Client: A methionine on one of the target's helices lies against the nanobody's framework and binding loops. The target is an archaeal HEPN domain protein: MAEGKIEVLLRVADVNLARAEKRFQADEYDSAVFHASLAVESAANALILELGGVEAKDHRALSGLAAVLRRVKPELLMEGKYVQLIERGREIQREVVYARYPLKVGGKWVTPMEYYTREKTRKIIDDAKFVVGGIKAYFM

The starting nanobody is: QVQLQESGGGLVQPGGSLRLSCAASGSISRFYATGWYRQPPGKQREWVATIYSDGETAYADSVKGRFAISRDNAKNTVYLQMNDLKPEDTAVYYCNAVNRYEESWGQGTQVTVSS

Consultant: Every structure and outcome here comes from computation, so treat them as plausible estimates rather than measurements. That methionine is target Met78. Numbering is sequential along each chain, not by an antibody scheme, and all substitutions are in the binder.

Client: Binder Tyr32 rests on target Leu77 and Val83, Asp54 pairs with Arg70, Asn96 grazes Met78, and Val98 touches Met78 and Val83. How does Y32P/D54Y/N96D/V98A compare?

Consultant: It probably falls far below the baseline. No reliable pose emerges. Losing hydrophobic surface and a salt bridge could both matter, but their effects cannot be separated.

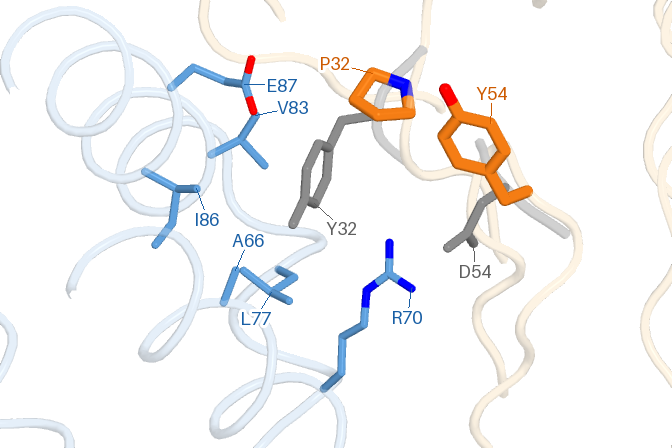
D54Y and Y32P near target Arg70, Leu77 and Val83, with old side chains gray, new ones orange and target residues blue. These views use one predicted model apiece and draw its polar contacts as dashes; some don't hold up in repeat predictions, and the text doesn't count them.

Client: Binder Ala33 touches target Met78, while Arg100 lies against Glu87 and pairs with Glu91. Will A33F/R100K strengthen binding?

Consultant: No, predicted binding is much weaker, with no dependable placement. Phenylalanine may crowd the interface, or lysine may poorly replace arginine's broad charged group.

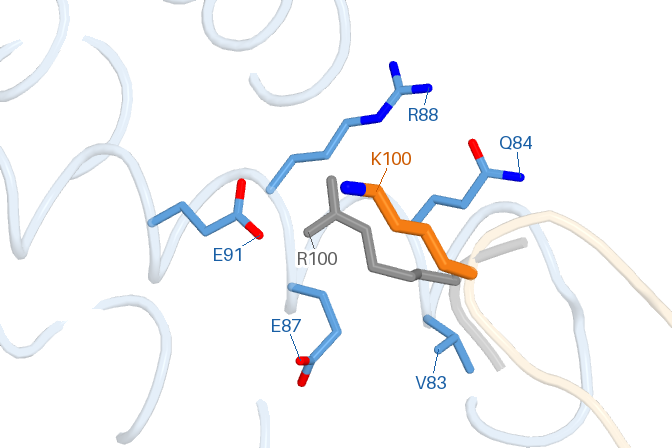
R100K on the earlier pose, near target Glu87 and Glu91.

Client: Binder Ala58 sits against target Pro74. Is A58K likely to gain or lose affinity?

Consultant: Likely to lose a great deal. The pose becomes uncertain, perhaps because a long, positive side chain fits badly near target Arg70.

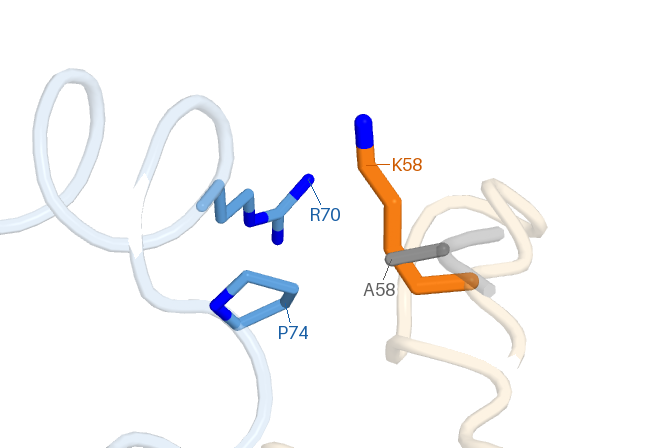
A58K with target Arg70 and Pro74.

Client: What about Y32T/G35H? Binder Tyr32 covers target Leu77 and Val83, and Gly35 just brushes Met78.

Consultant: It probably underperforms badly, and no convincing complex forms. Threonine offers less surface than tyrosine, though the histidine could equally be responsible.

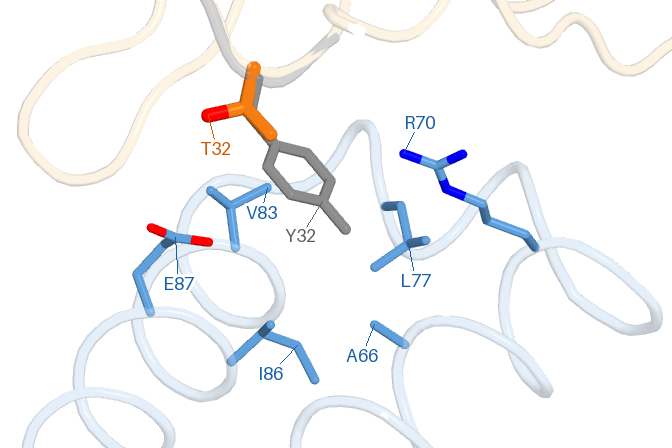
Y32T on the earlier pose, near target Leu77 and Val83.

Client: Will G35Y alone, at that glycine beside target Met78, give a stronger hold?

Consultant: Yes, a stronger one is predicted, and it becomes the baseline. Tyr35 packs against target Met78 and hydrogen-bonds to the Leu77 backbone, plausibly filling space that glycine leaves empty. The pose shifts too. Binder Trp47 reaches Met78 as Ala33 and Tyr37 leave it, and Tyr32 trades Leu77 for Gln84 and a hydrogen bond to Glu91.

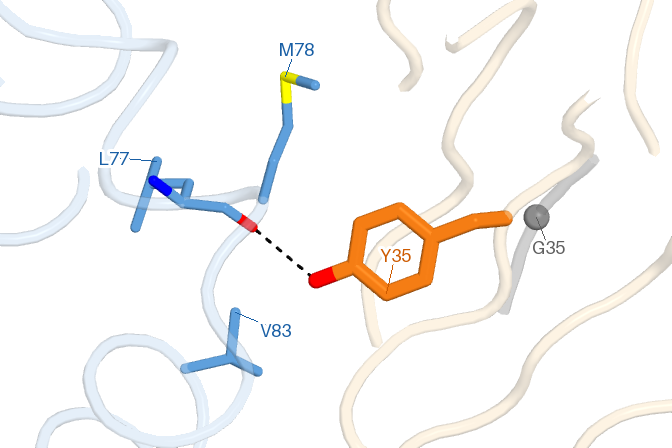
G35Y on the new pose, with target Leu77, Met78 and Val83.

Client: Binder Thr34 has no consistent target contact. Should T34I gain or lose affinity?

Consultant: A large loss is likely, with no trustworthy pose. Contacts don't explain it; an indirect effect on CDR1 in this baseline is possible.

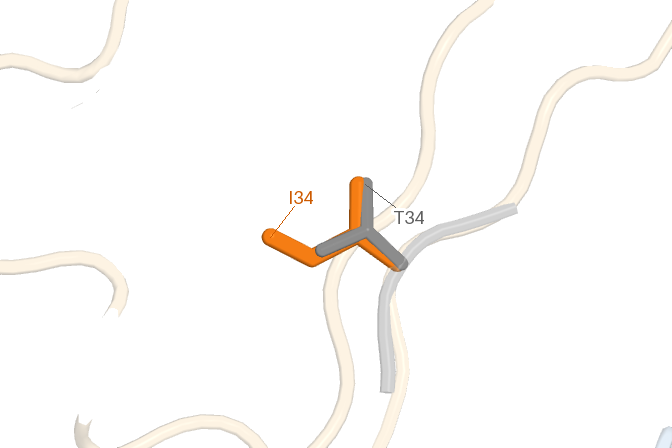
T34I on the earlier pose, with no target residue close enough to draw.

Client: Binder Tyr52 lies against target Arg70 and Leu77. How does Y52F fare?

Consultant: It probably underperforms the baseline. Phenylalanine keeps the same partners, so the contacts leave unclear why removing the hydroxyl costs anything here.

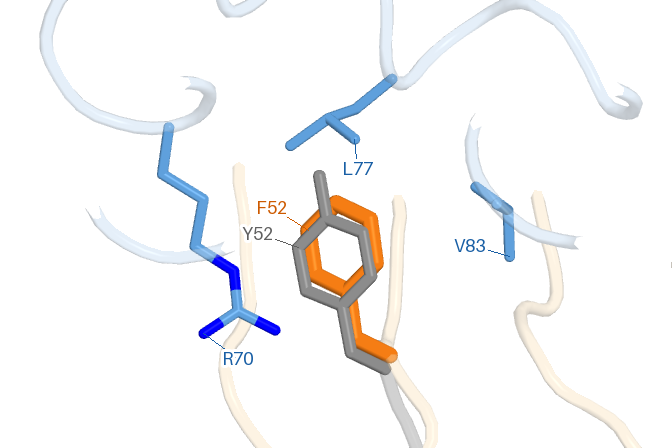
Y52F with target Arg70, Leu77 and Val83.

Client: In the current pose, binder Ala58 has no lasting target contact. Will A58K bind more strongly here?

Consultant: No, far less strongly by prediction, and again without a settled pose. Repulsion from the nearby target arginines would fit both results.

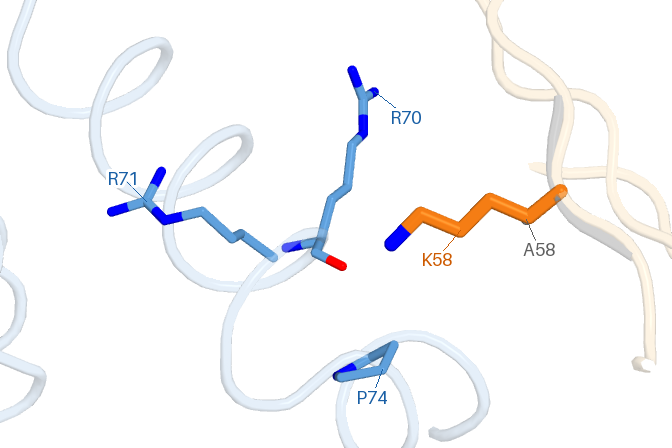
A58K on the earlier pose, near target Arg70, Arg71 and Pro74.

Client: Is Y52D, replacing the ring against target Arg70 and Leu77, likely to gain or lose affinity?

Consultant: Likely to lose heavily. Asp52 forms a salt bridge with target Arg70, but no longer covers Leu77, and binder Glu56 loses its Arg70 contact. Charge pairing apparently cannot replace the ring's packing.

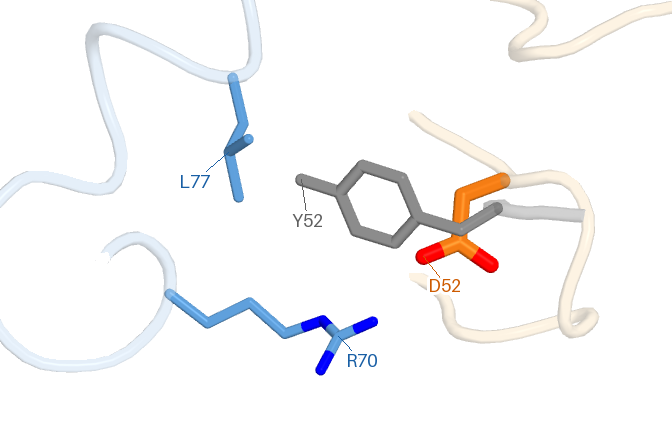
Y52D with target Arg70 and Leu77.

Client: Binder Glu56 touches target Arg70, Val98 meets Gly80 and Gln84, Arg100 pairs with Glu91 and Asp127, and Glu102 grazes Gln84. How does E56K/V98I/R100Q/E102W compare?

Consultant: It probably does much worse, with no reliable placement. It puts positive charge beside target Arg70 and removes the charge behind Arg100's salt bridges. Either might hurt, but neither is isolated.

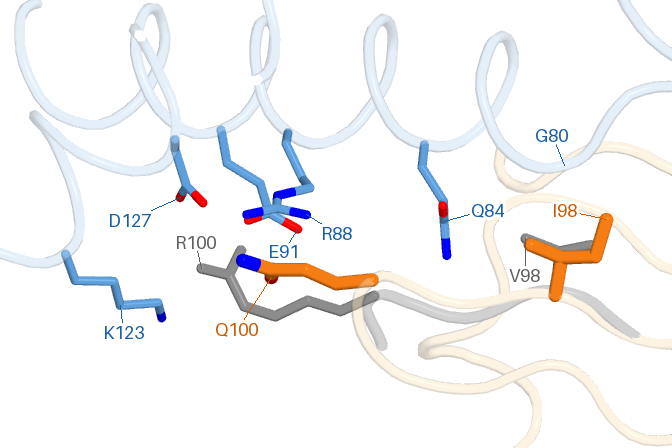
R100Q and V98I on the earlier pose, near target Gly80, Gln84, Glu91 and Asp127.

Client: Binder Glu56 rests on target Arg70, and Glu103 hydrogen-bonds to the Gly80 backbone. Will E56D/E103K engage more strongly?

Consultant: Yes, in the prediction, and both substitutions carry forward. Asp56 makes a salt bridge with target Arg70, while Lys103 hydrogen-bonds to the Met78 backbone. Lysine can donate to a backbone carbonyl and may suit nearby target Glu79, though either substitution could supply the gain.

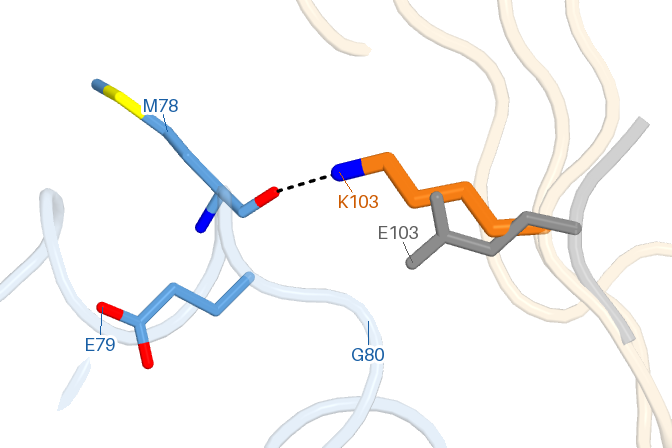
E103K with target Met78, Glu79 and Gly80.

Client: Binder Tyr32 now touches target Val83, Gln84, Glu87, Arg88 and Glu91. Asp56 pairs with Arg70, Val98 meets Gly80 and Gln84, and Arg100 pairs with Glu91 and Asp127. Gain or loss for Y32R/D56G/V98I/R100K?

Consultant: Probably a large loss, and the pose is unresolved. Removing an aromatic ring and an acid together may be too costly, but no single cause stands out.

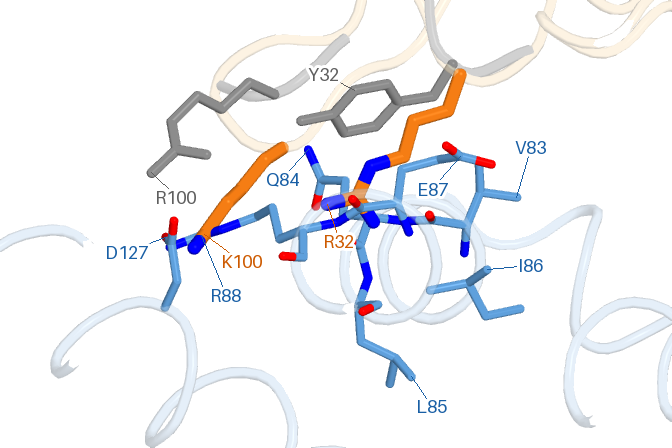
Y32R and R100K on the earlier pose, near target Val83, Glu87, Arg88 and Asp127.

Client: How does A33F/D56S/V98L/E102P compare? Binder Ala33 brushes target Val83, Asp56 pairs with Arg70, Val98 meets Gly80 and Gln84, and Glu102 grazes Gln84.

Consultant: It probably falls well short, with no credible complex. Added bulk, a lost salt bridge and a proline constraining CDR3 are all candidate explanations.

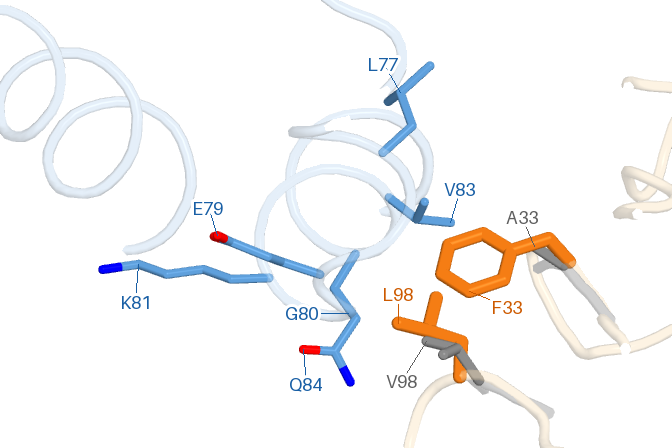
V98L and A33F on the earlier pose, near target Leu77, Gly80, Val83 and Gln84.

Client: Binder Asn96 has no steady partner on the target. Will N96S tighten binding?

Consultant: Yes, tighter binding is predicted, and it joins the baseline. Serine has no steady partner either, so contacts don't explain the gain. A smaller residue might help CDR3 settle.

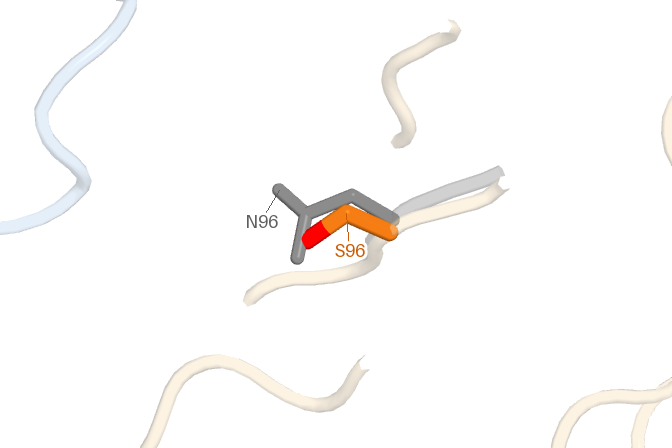
N96S, with no target residue close enough to draw.

Client: Binder Tyr35 engages target Leu77 and Met78, Tyr52 lies on Arg70 and Leu77, Ser53 hydrogen-bonds to Glu87, and Asp56 pairs with Arg70. Is Y35G/Y52F/S53R/D56E likely to gain or lose affinity?

Consultant: Likely to gain, making it the new baseline. Arg53 forms a salt bridge with target Glu87, Phe52 and Glu56 keep their predecessors' partners, and Gly35 only skims Met78. The pose shifts. Binder Tyr32 returns to Leu77 from Gln84 and Glu91, Tyr37 regains Met78, and Trp47 moves from Met78 to Pro74.

The new charge pair is an appealing explanation, but it is never tested alone. Notice that this variant undoes one favorable substitution and includes one that is unfavorable by itself, so a residue's value seems to depend on its neighbors and the pose.

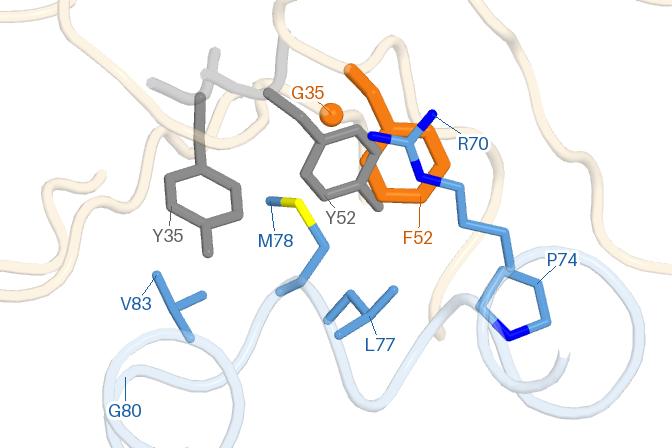
Y52F and Y35G with target Arg70, Pro74, Leu77 and Met78.

Client: Binder Phe52 sits on target Arg70 and Leu77. How does F52R compare?

Consultant: It probably underperforms by a wide margin. Arg52 keeps target Leu77 and pairs with Glu87, but approaches the like-charged Arg90. In the shifted pose, binder Arg53 gains a salt bridge with Glu91, while Asp54 loses Arg70, Ala58 leaves Pro74 and Tyr32 leaves Leu77. As with aspartate, new charge pairs seem a poor trade for the ring.

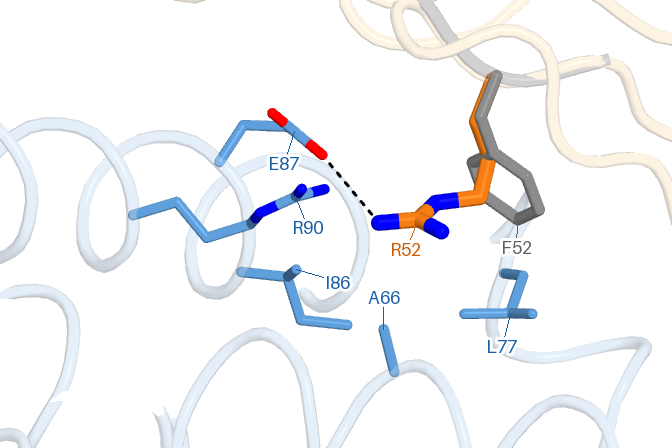
F52R on the new pose, with target Leu77, Glu87 and Arg90.

Client: Binder Thr34 now lightly touches target Met78. Will T34I bind more strongly in this setting?

Consultant: No, about as strongly in the model, so the baseline stays. Isoleucine also just grazes target Met78, and binder Arg100 gains a hydrogen bond involving backbone with Gln84. The contrast with the earlier loss suggests tolerance here depends on the surrounding residues.

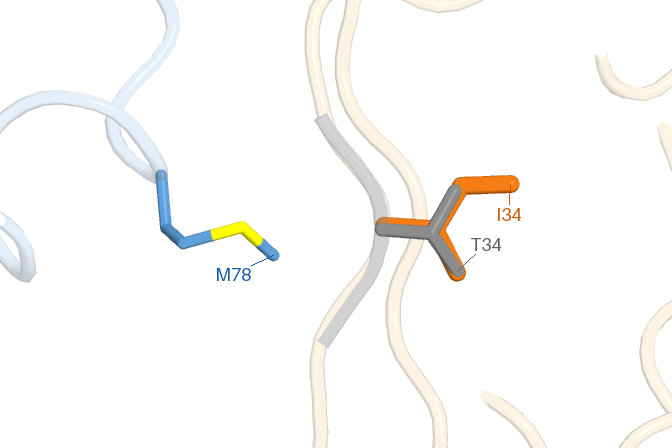
T34I with target Met78.

Client: Binder Thr50 packs against target Met78. Is T50M likely to gain or lose affinity?

Consultant: Likely neither; affinity probably holds, and threonine stays. Methionine reaches target Pro74 and Leu77 as well as Met78, but the cost of ordering a flexible side chain may offset that contact.

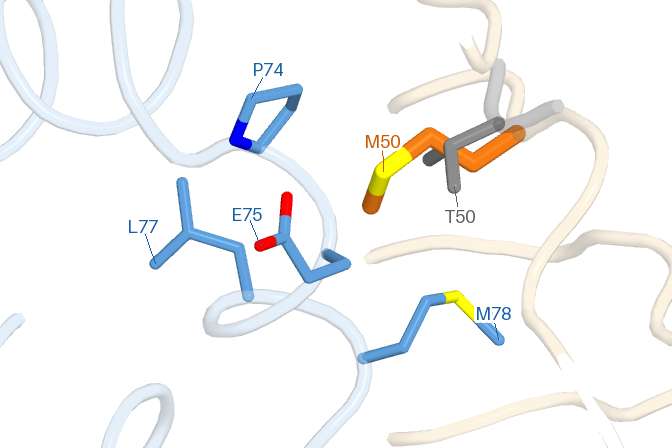
T50M with target Pro74, Glu75, Leu77 and Met78.

Client: Which design comes out best, and what does this target want?

Consultant: The best carries Y52F/S53R/N96S/E103K relative to the start. It is predicted to bind far better, with a confidently modelled interface: QVQLQESGGGLVQPGGSLRLSCAASGSISRFYATGWYRQPPGKQREWVATIFRDGETAYADSVKGRFAISRDNAKNTVYLQMNDLKPEDTAVYYCSAVNRYEKSWGQGTQVTVSS

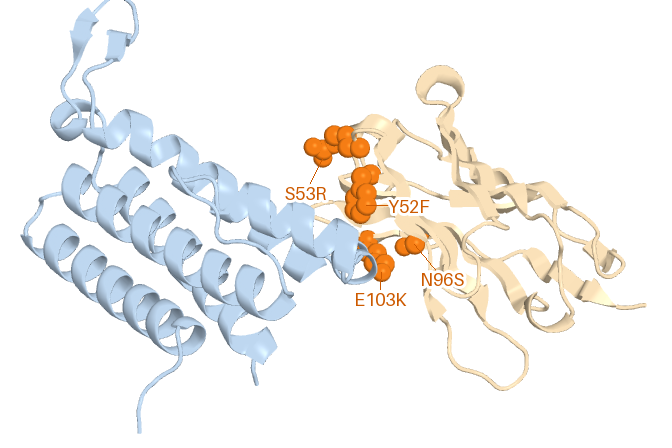
The final complex, with the target pale blue, the binder pale orange and side chains that differ from the start as orange spheres.

Consultant: The predictions favor hydrophobic cover over target Pro74, Leu77, Met78 and Val83. Binder Tyr32, Tyr37, Trp47, Thr50, Phe52, Ala58 and Val98 provide it, with the clearest evidence for an aromatic ring at 52 and a small residue at 58.

Around that patch, they favor complementary charges: acids at binder 54 and 56 for target Arg70, and arginines at 53 and 100 for Glu87 and Glu91. Lys103 reaches the Met78 backbone. These preferences rest on modelled contacts and combined substitutions, so they are less certain individually. Serine is favored over asparagine at 96, while 35 takes tyrosine or glycine depending on context.

They disfavor lysine at binder 58, either charge at 52, and combinations that strip the ring from 32 or the acids facing target Arg70.